Engineer: What is the target, and what are we comparing?

Analyst: The target is a SpoOB alpha-helical domain-containing protein from Allobacillus, possibly one domain of it. The binder is a 65-residue minibinder. Every pose and binding outcome here is a prediction computed from modeled complexes of the two chains, not a measurement.

The target's sequence: MDTETFLNTMKLYRHKLLNELQVIHGYQSMNMKEESMEKLNRFIGELNAERVLQSLDAPEYVRLILLWKIQHPEVSLQYQTTGKSQSLRNYVQVMCQDAQTVIDKVEEIAQEDTSLSIHLSYQPEIKIDYIITNVEKDKQNDSENEAKNDLQKIVFQYCYK

The starting binder's sequence: MEFPYDKLRIIVEELKDEDGRPYFKATIRKNDPTNQLIAYIPTRKPLDKAVAMAKSVADTYLKNH

Engineer: Where does the binder sit?

Analyst: On a surface made of a target helix, roughly V94 to E108, and a target strand, K153 to Y160. The binder lays its own strand, residues 37 to 42, along that strand, with backbone hydrogen bonds from I38 to Q157 and Y40 to V155. Its helix, from M53 onward, lies against the target's helix. The start is the first current lead.

Engineer: Step one has four substitutions: R to L at position 21, Q to K at 36, R to Y at 44 and N to D at 64. R21 and Q36 only graze E146 and C159, and R44 has no steady contact. N64 packs against T101 and hydrogen-bonds to D104, while its backbone bonds to Q97. Is the set favourable for binding?

Analyst: No, it is predicted to be strongly unfavourable, so the current lead stays. The model finds no reliable placement, so there are no new contacts to read. One possible factor is D64, which brings a negative charge near the target's acidic D104.

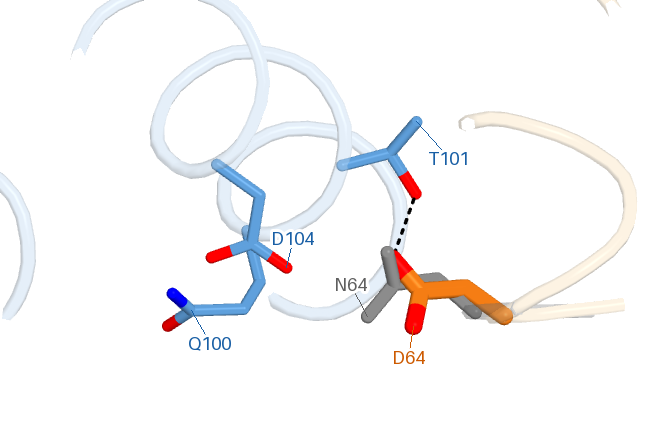
N to D at position 64, near target residues Q100, T101 and D104, with the old side chain gray, the new one orange and the target blue. Each close-up shows one of several predicted models, with close polar atoms joined by dashes; the discussion ignores those that don't recur across predictions.

Engineer: Step two: I to F at 41, M to Y at 53 and H to R at 65. I41 packs on I154 and M53 on Q152; H65 packs on Q97 and hydrogen-bonds to D98. Does this damage the interface?

Analyst: Yes, binding is predicted to suffer badly, and the current lead is unchanged. Again no dependable pose emerges. R65 should suit acidic D98 on charge, so the bulkier F41 and Y53 may be to blame, but nothing separates the three.

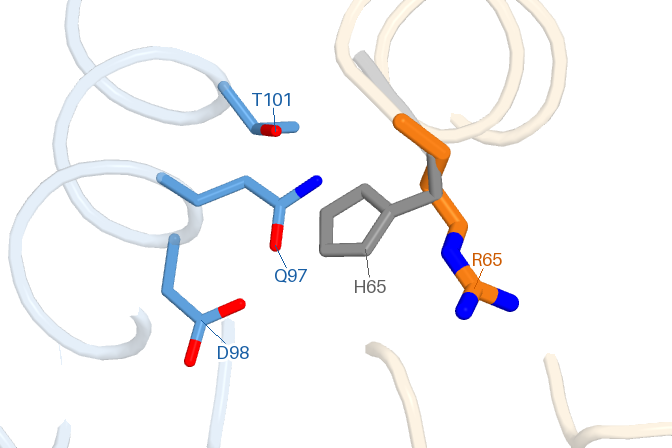
H to R at position 65, laid onto the earlier design's pose, near Q97, D98 and T101.

Engineer: Step three: L to M at 37, I to K at 38, R to D at 44 and S to Q at 56. L37 packs on Q157, I38 pairs with Q157 through its backbone, and S56 hydrogen-bonds to K105 and E108. R44 touches nothing steadily. Does this variant hold on more tightly?

Analyst: Seemingly not; its predicted grip loosens greatly, and the lead stands. The model can't place it with confidence. K38 swaps a greasy side chain for a charged one in the central strand, which may contribute, though the step doesn't isolate it.

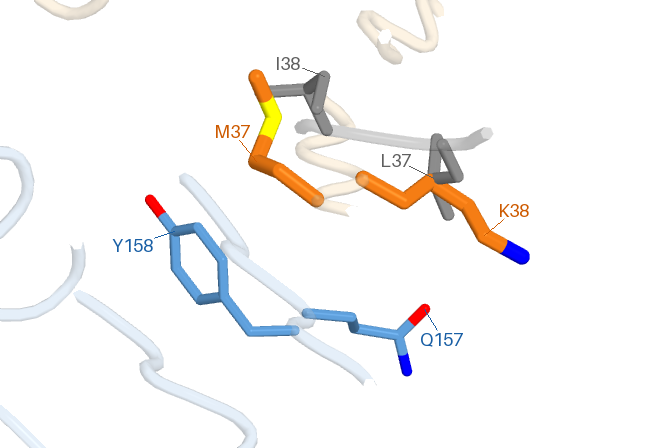
I to K at position 38 and L to M at 37, near Q157 and Y158.

Engineer: Step four: R to Q at 21, Y to F at 40, P to V at 42 and N to L at 64. Y40 packs on V155 as well as pairing with it, and P42 packs on K153. R21 and N64 are as described before. Does binding rise?

Analyst: No, it is predicted to fall sharply, so nothing carries forward. F40 keeps both V155 contacts, and V42 gains a backbone bond with K153. L64 still packs on T101 but loses the hydrogen bonds to Q97 and D104, and S56 loses E108. The likely cost is a greasy side chain replacing a polar one beside D104.

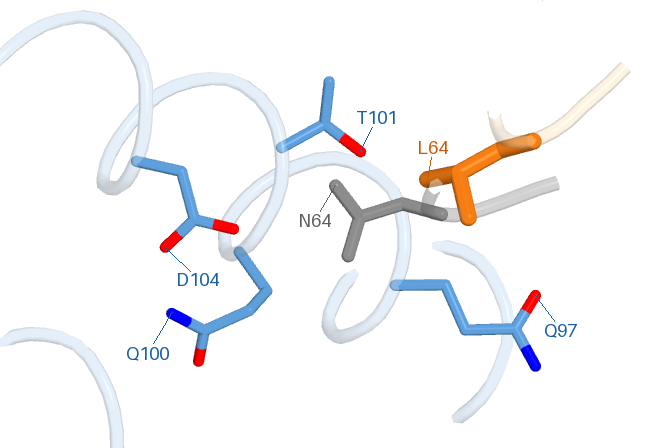
N to L at position 64, near Q97, Q100, T101 and D104.

Engineer: Step five: Y to M at 40, I to L at 41, R to W at 44 and S to D at 56. The old residues touch V155, I154, nothing steady, and K105 with E108, in that order. A gain or a loss?

Analyst: A large loss, by prediction; the current lead holds. There is no trustworthy pose to explain it. D56 could pair with K105 but would also put like charge near E108, which may hurt.

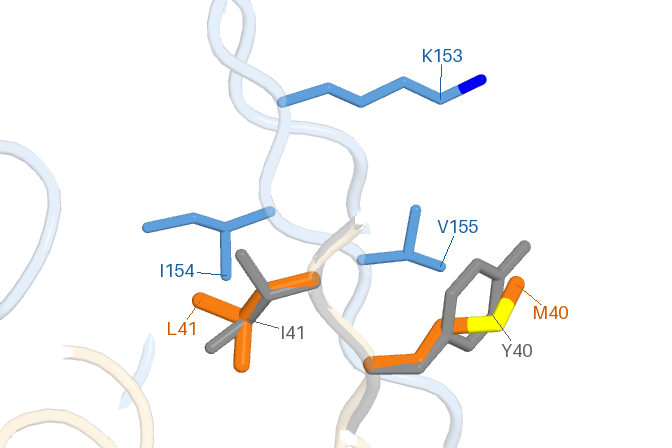
Y to M at position 40 and I to L at 41, near K153, I154 and V155.

Engineer: Step six is a single substitution, I to Y at 41, where the isoleucine packs on I154. Is the variant stronger than the current lead, or weaker?

Analyst: Weaker, the model predicts, so I41 stays. Y41 still reaches I154 and adds Q152, but P42 loses K153 and M53 loses Q152. The larger ring probably crowds its neighbours.

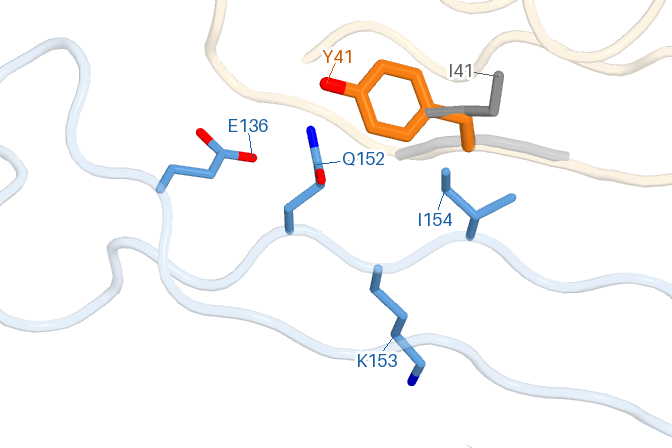
I to Y at position 41, near E136, Q152, K153 and I154.

Engineer: Step seven: A to W at 39, V to G at 57 and K to E at 63. A39 packs on F156, V57 packs on K105, I154 and F156, and K63 has no steady contact. Is that favourable?

Analyst: No, it is predicted to be highly unfavourable, and the lead remains. The binder moves to a different pose, where W39 packs on N19, E63 forms a salt bridge with the target's K11, and G57 touches nothing. A bulky tryptophan may not fit where alanine sat, but V57's loss could matter as much.

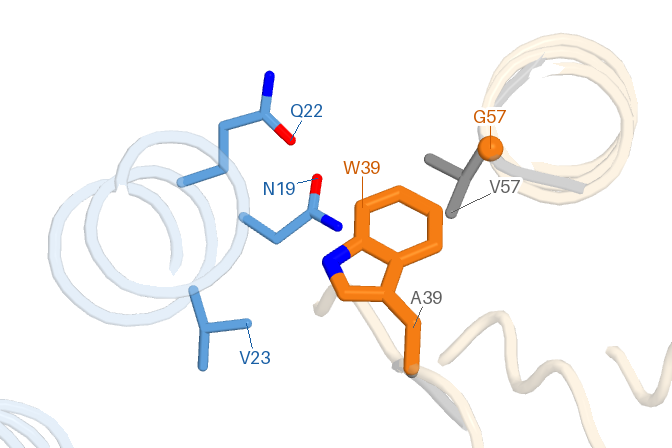
A to W at position 39 and V to G at 57, with the old binder laid onto the new pose, near N19, Q22 and V23.

Engineer: Step eight: P to Q at 42, M to L at 53 and T to Y at 60. P42 packs on K153, M53 on Q152, and T60 on T101, D104 and K105. Does this harm the interface?

Analyst: Yes, binding likely suffers, and the lead is kept. Each new residue holds its old contacts: Q42 adds a backbone bond to K153, L53 adds I154 and Y60 adds E108. N64 also gains T101. But L37 loses Q157, S56 loses E108 and V57 loses K105, perhaps because the larger Y60 shifts the helix.

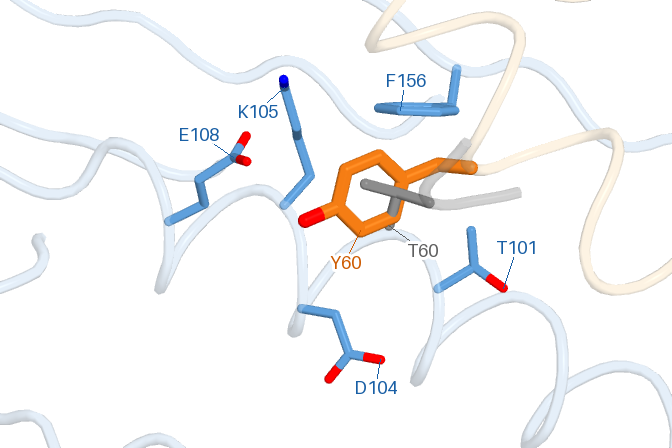
T to Y at position 60, near T101, D104, K105, E108 and F156.

Engineer: Step nine changes only T60, to N. Does that hold on more tightly?

Analyst: Seemingly not; the predicted grip is far looser, so T60 stays. N60 merely grazes T101, D104 and K105, the three residues threonine packed against. Asparagine lacks threonine's methyl group, which likely costs it that packing.

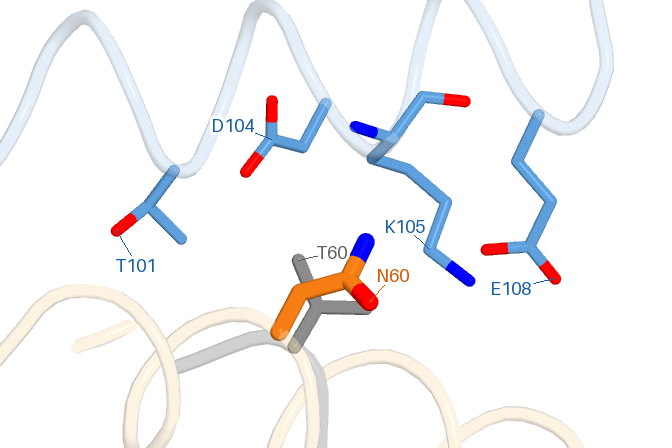
T to N at position 60, near T101, D104, K105 and E108.

Engineer: Step ten: Y to L at 40, P to E at 42, R to H at 44 and T to H at 60. Their old contacts are V155, K153, none that is steady, and the T101, D104 and K105 group. Does binding go up?

Analyst: No, it is predicted to drop steeply, and the lead is unchanged. L40 and E42 keep their contacts, and both gain or retain backbone bonding. H44 reaches E136 and D150, R21 forms a salt bridge with D150, and N64 bonds to T101. Yet H60 keeps only T101, while L37, S56 and V57 lose Q157, E108 and K105. The new outer contacts apparently don't repay those losses.

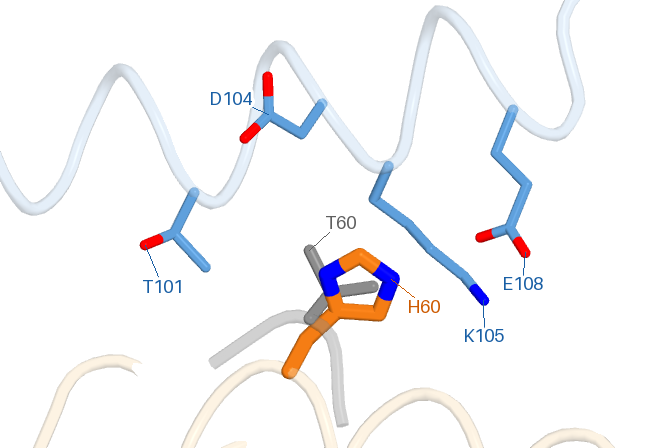
T to H at position 60, near T101, D104, K105 and E108.

Engineer: Step eleven: R to H at 21, A to G at 39, Y to M at 40 and R to E at 44. R21 grazes E146, A39 packs on F156, Y40 packs on and pairs with V155, and R44 is free. Gain or loss?

Analyst: A heavy loss, according to the predictions; the lead stays. No pose is reliable. G39 removes a side chain and adds flexibility to the strand, a plausible but unisolated cause.

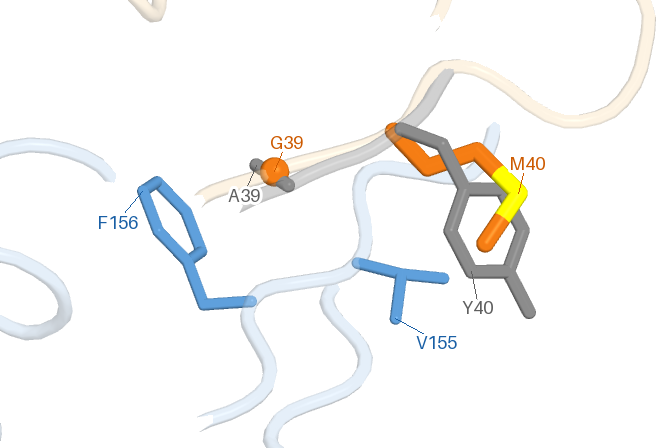
Y to M at position 40 and A to G at 39, near V155 and F156.

Engineer: Step twelve: Q to L at 36, L to A at 37, A to I at 39 and K to F at 63. Q36 grazes C159, L37 packs on Q157, A39 packs on F156 and K63 has no steady contact. Stronger or weaker?

Analyst: Stronger, by prediction, and all four substitutions carry forward as the current lead. L36 gains a backbone bond with C159, A37 packs on Y158, I39 stays on F156 and F63 grazes D104. S56 loses E108, and T60 loses D104 and K105. Greasier I39 probably suits F156 better, though the four can't be ranked.

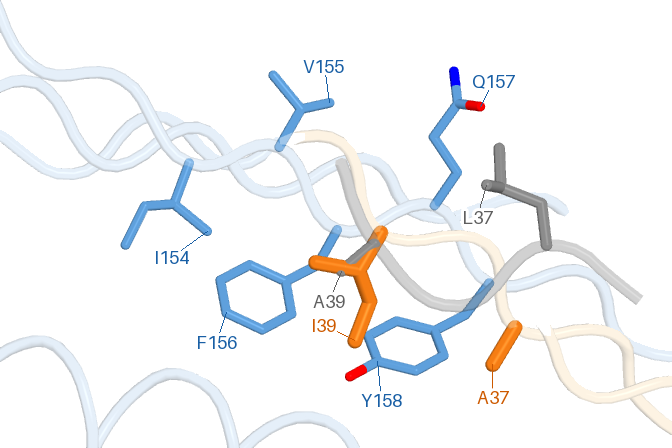
A to I at position 39 and L to A at 37, near I154, V155, F156, Q157 and Y158.

Engineer: Step thirteen is V to T at 57, where valine packs on K105, I154 and F156. Is it favourable?

Analyst: Neutral, the prediction says, so V57 stays. T57 hydrogen-bonds to K105 and still packs on K105 and F156, but not I154. The polar gain seems to offset the lost greasy contact.

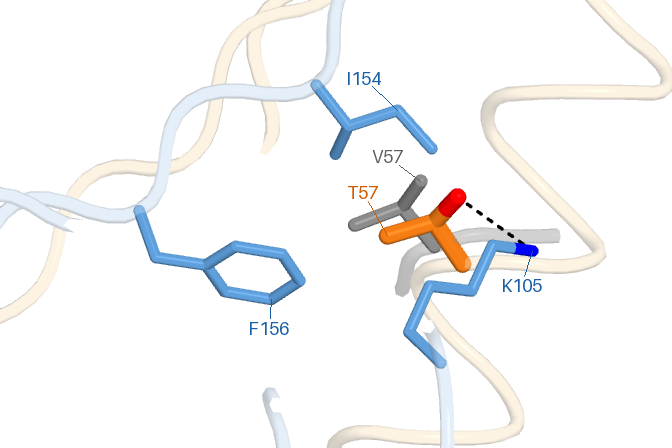
V to T at position 57, near K105, I154 and F156.

Engineer: Step fourteen is N to Y at 35. The asparagine has no steady contact. Does the change damage the interface?

Analyst: No, it likely benefits binding, and Y35 joins the current lead. It packs on V94, D98, Y158 and Y160 and hydrogen-bonds to D98. M53 loses Q152 and V57 loses I154. An aromatic ring with a polar end plausibly suits this mix of tyrosines and an acid.

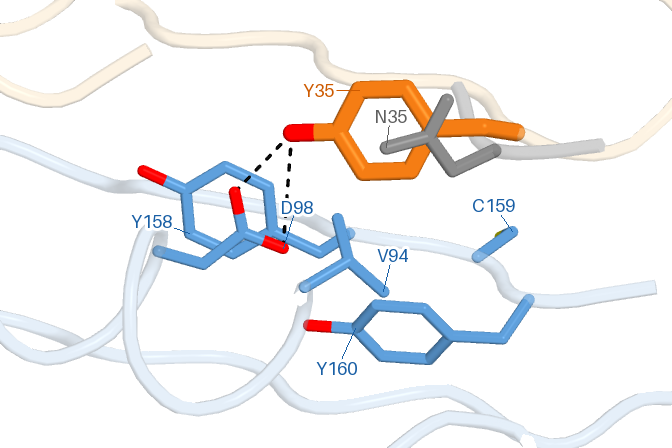
N to Y at position 35, near V94, D98, Y158, C159 and Y160.

Engineer: Step fifteen: L to V at 36, Y to E at 40 and F to V at 63. L36 packs on and pairs with C159, Y40 pairs with V155 and packs on V155 and Q157, and F63 grazes D104. Does this one grip more tightly?

Analyst: Seemingly yes, by prediction, and all three become part of the current lead. V36 and E40 keep their backbone bonds but lose their packing, and V63 touches nothing steady. T60 regains D104, while P42 loses K153 and V57 loses F156. The contacts don't clearly explain the gain.

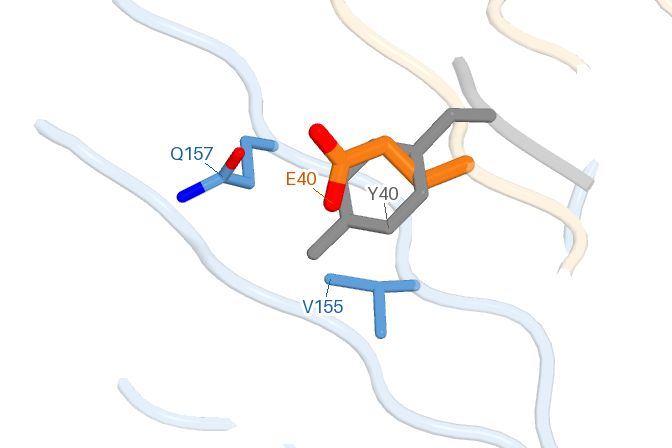
Y to E at position 40, near V155 and Q157.

Engineer: Step sixteen: T to S at 34, V to R at 36, I to A at 39 and E to Y at 40. T34 pairs with K161 by backbone, V36 with C159 and E40 with V155; I39 packs on F156. Does binding rise?

Analyst: No, it is predicted to fall a long way, so the lead holds. Y40 regains its packing and A39 still meets F156. S34 loses K161, R36 trades its backbone bond for packing on C159, and Y35 loses V94 and D98. R36 also lies near the target's K127, so like charges may repel.

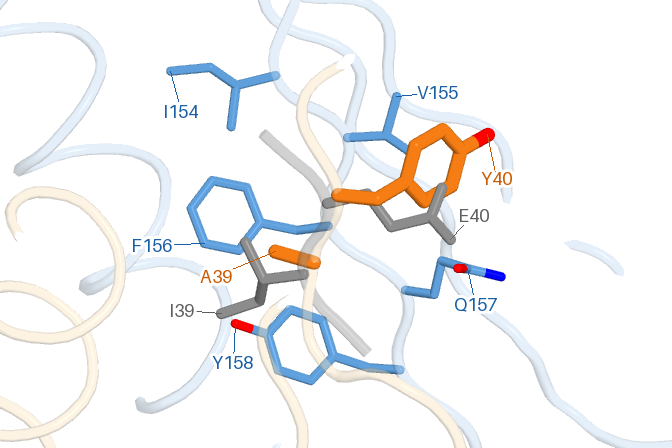
E to Y at position 40 and I to A at 39, near I154, V155, F156, Q157 and Y158.

Engineer: Step seventeen: A to Y at 37, T to N at 60 and H to I at 65. A37 packs on Y158, T60 on T101 and D104, and H65 packs on Q97 and D98 and hydrogen-bonds to D98. A gain or a loss?

Analyst: A severe loss, in the model's estimate, with no reliable pose. N60 was also predicted to be harmful alone, and I65 can't hydrogen-bond to D98 through its side chain, so either may contribute.

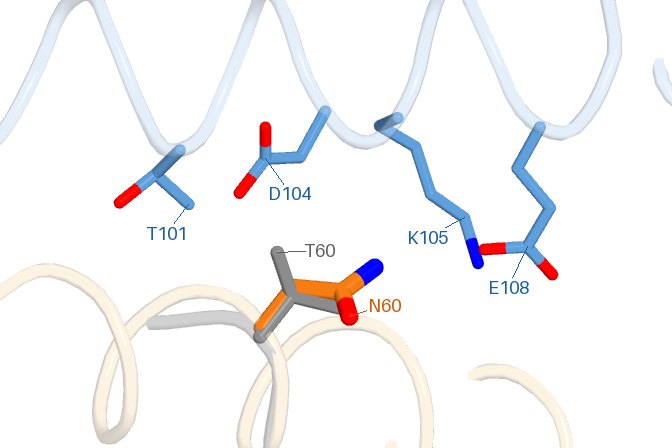
T to N at position 60, laid onto the earlier design's pose, near T101, D104, K105 and E108.

Engineer: So which design finishes as the best?

Analyst: The lead from step fifteen, predicted to bind far better than the start. It carries Y35, V36, A37, I39, E40 and V63.

The final binder's sequence: MEFPYDKLRIIVEELKDEDGRPYFKATIRKNDPTYVAIIEIPTRKPLDKAVAMAKSVADTYLVNH

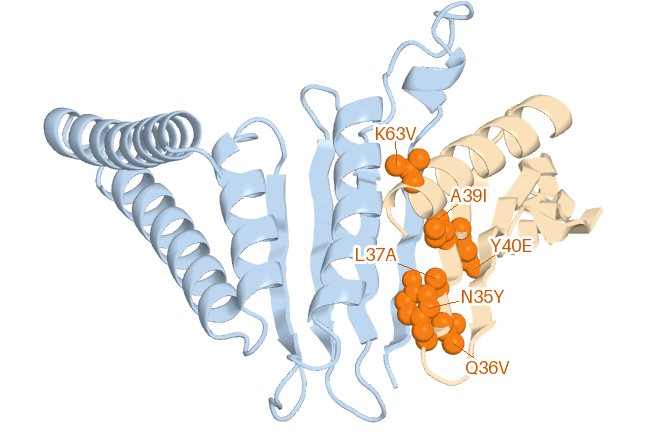
The whole final complex, with the target pale blue, the binder pale orange and side chains that differ from the start as orange spheres.

Engineer: What does this target want from a binder?

Analyst: The predictions favor a strand, residues 34 to 41, that keeps its backbone pairing with K161, C159, Q157 and V155. Within it, position 35 wants tyrosine, the clearest single gain. Position 39 appears to want a mid-sized greasy residue against F156, and 41 favors isoleucine over tyrosine. Small A37 and uncharged V36 sit in the best design, but neither was tested alone. At 40 the backbone bond survives many side chains, and glutamate is acceptable.

On the helix, keep threonine at 60: asparagine alone is predicted to cost a lot, and tyrosine and histidine appear only in losing sets. Position 57 tolerates valine or threonine. S56, N64 and H65 supply polar contacts to K105, D104 and D98, and every set replacing one of them loses, though none isolates it. Avoid bulk at 41, and be wary of positive charge at 36 and of trading central contacts for new ones at the edge.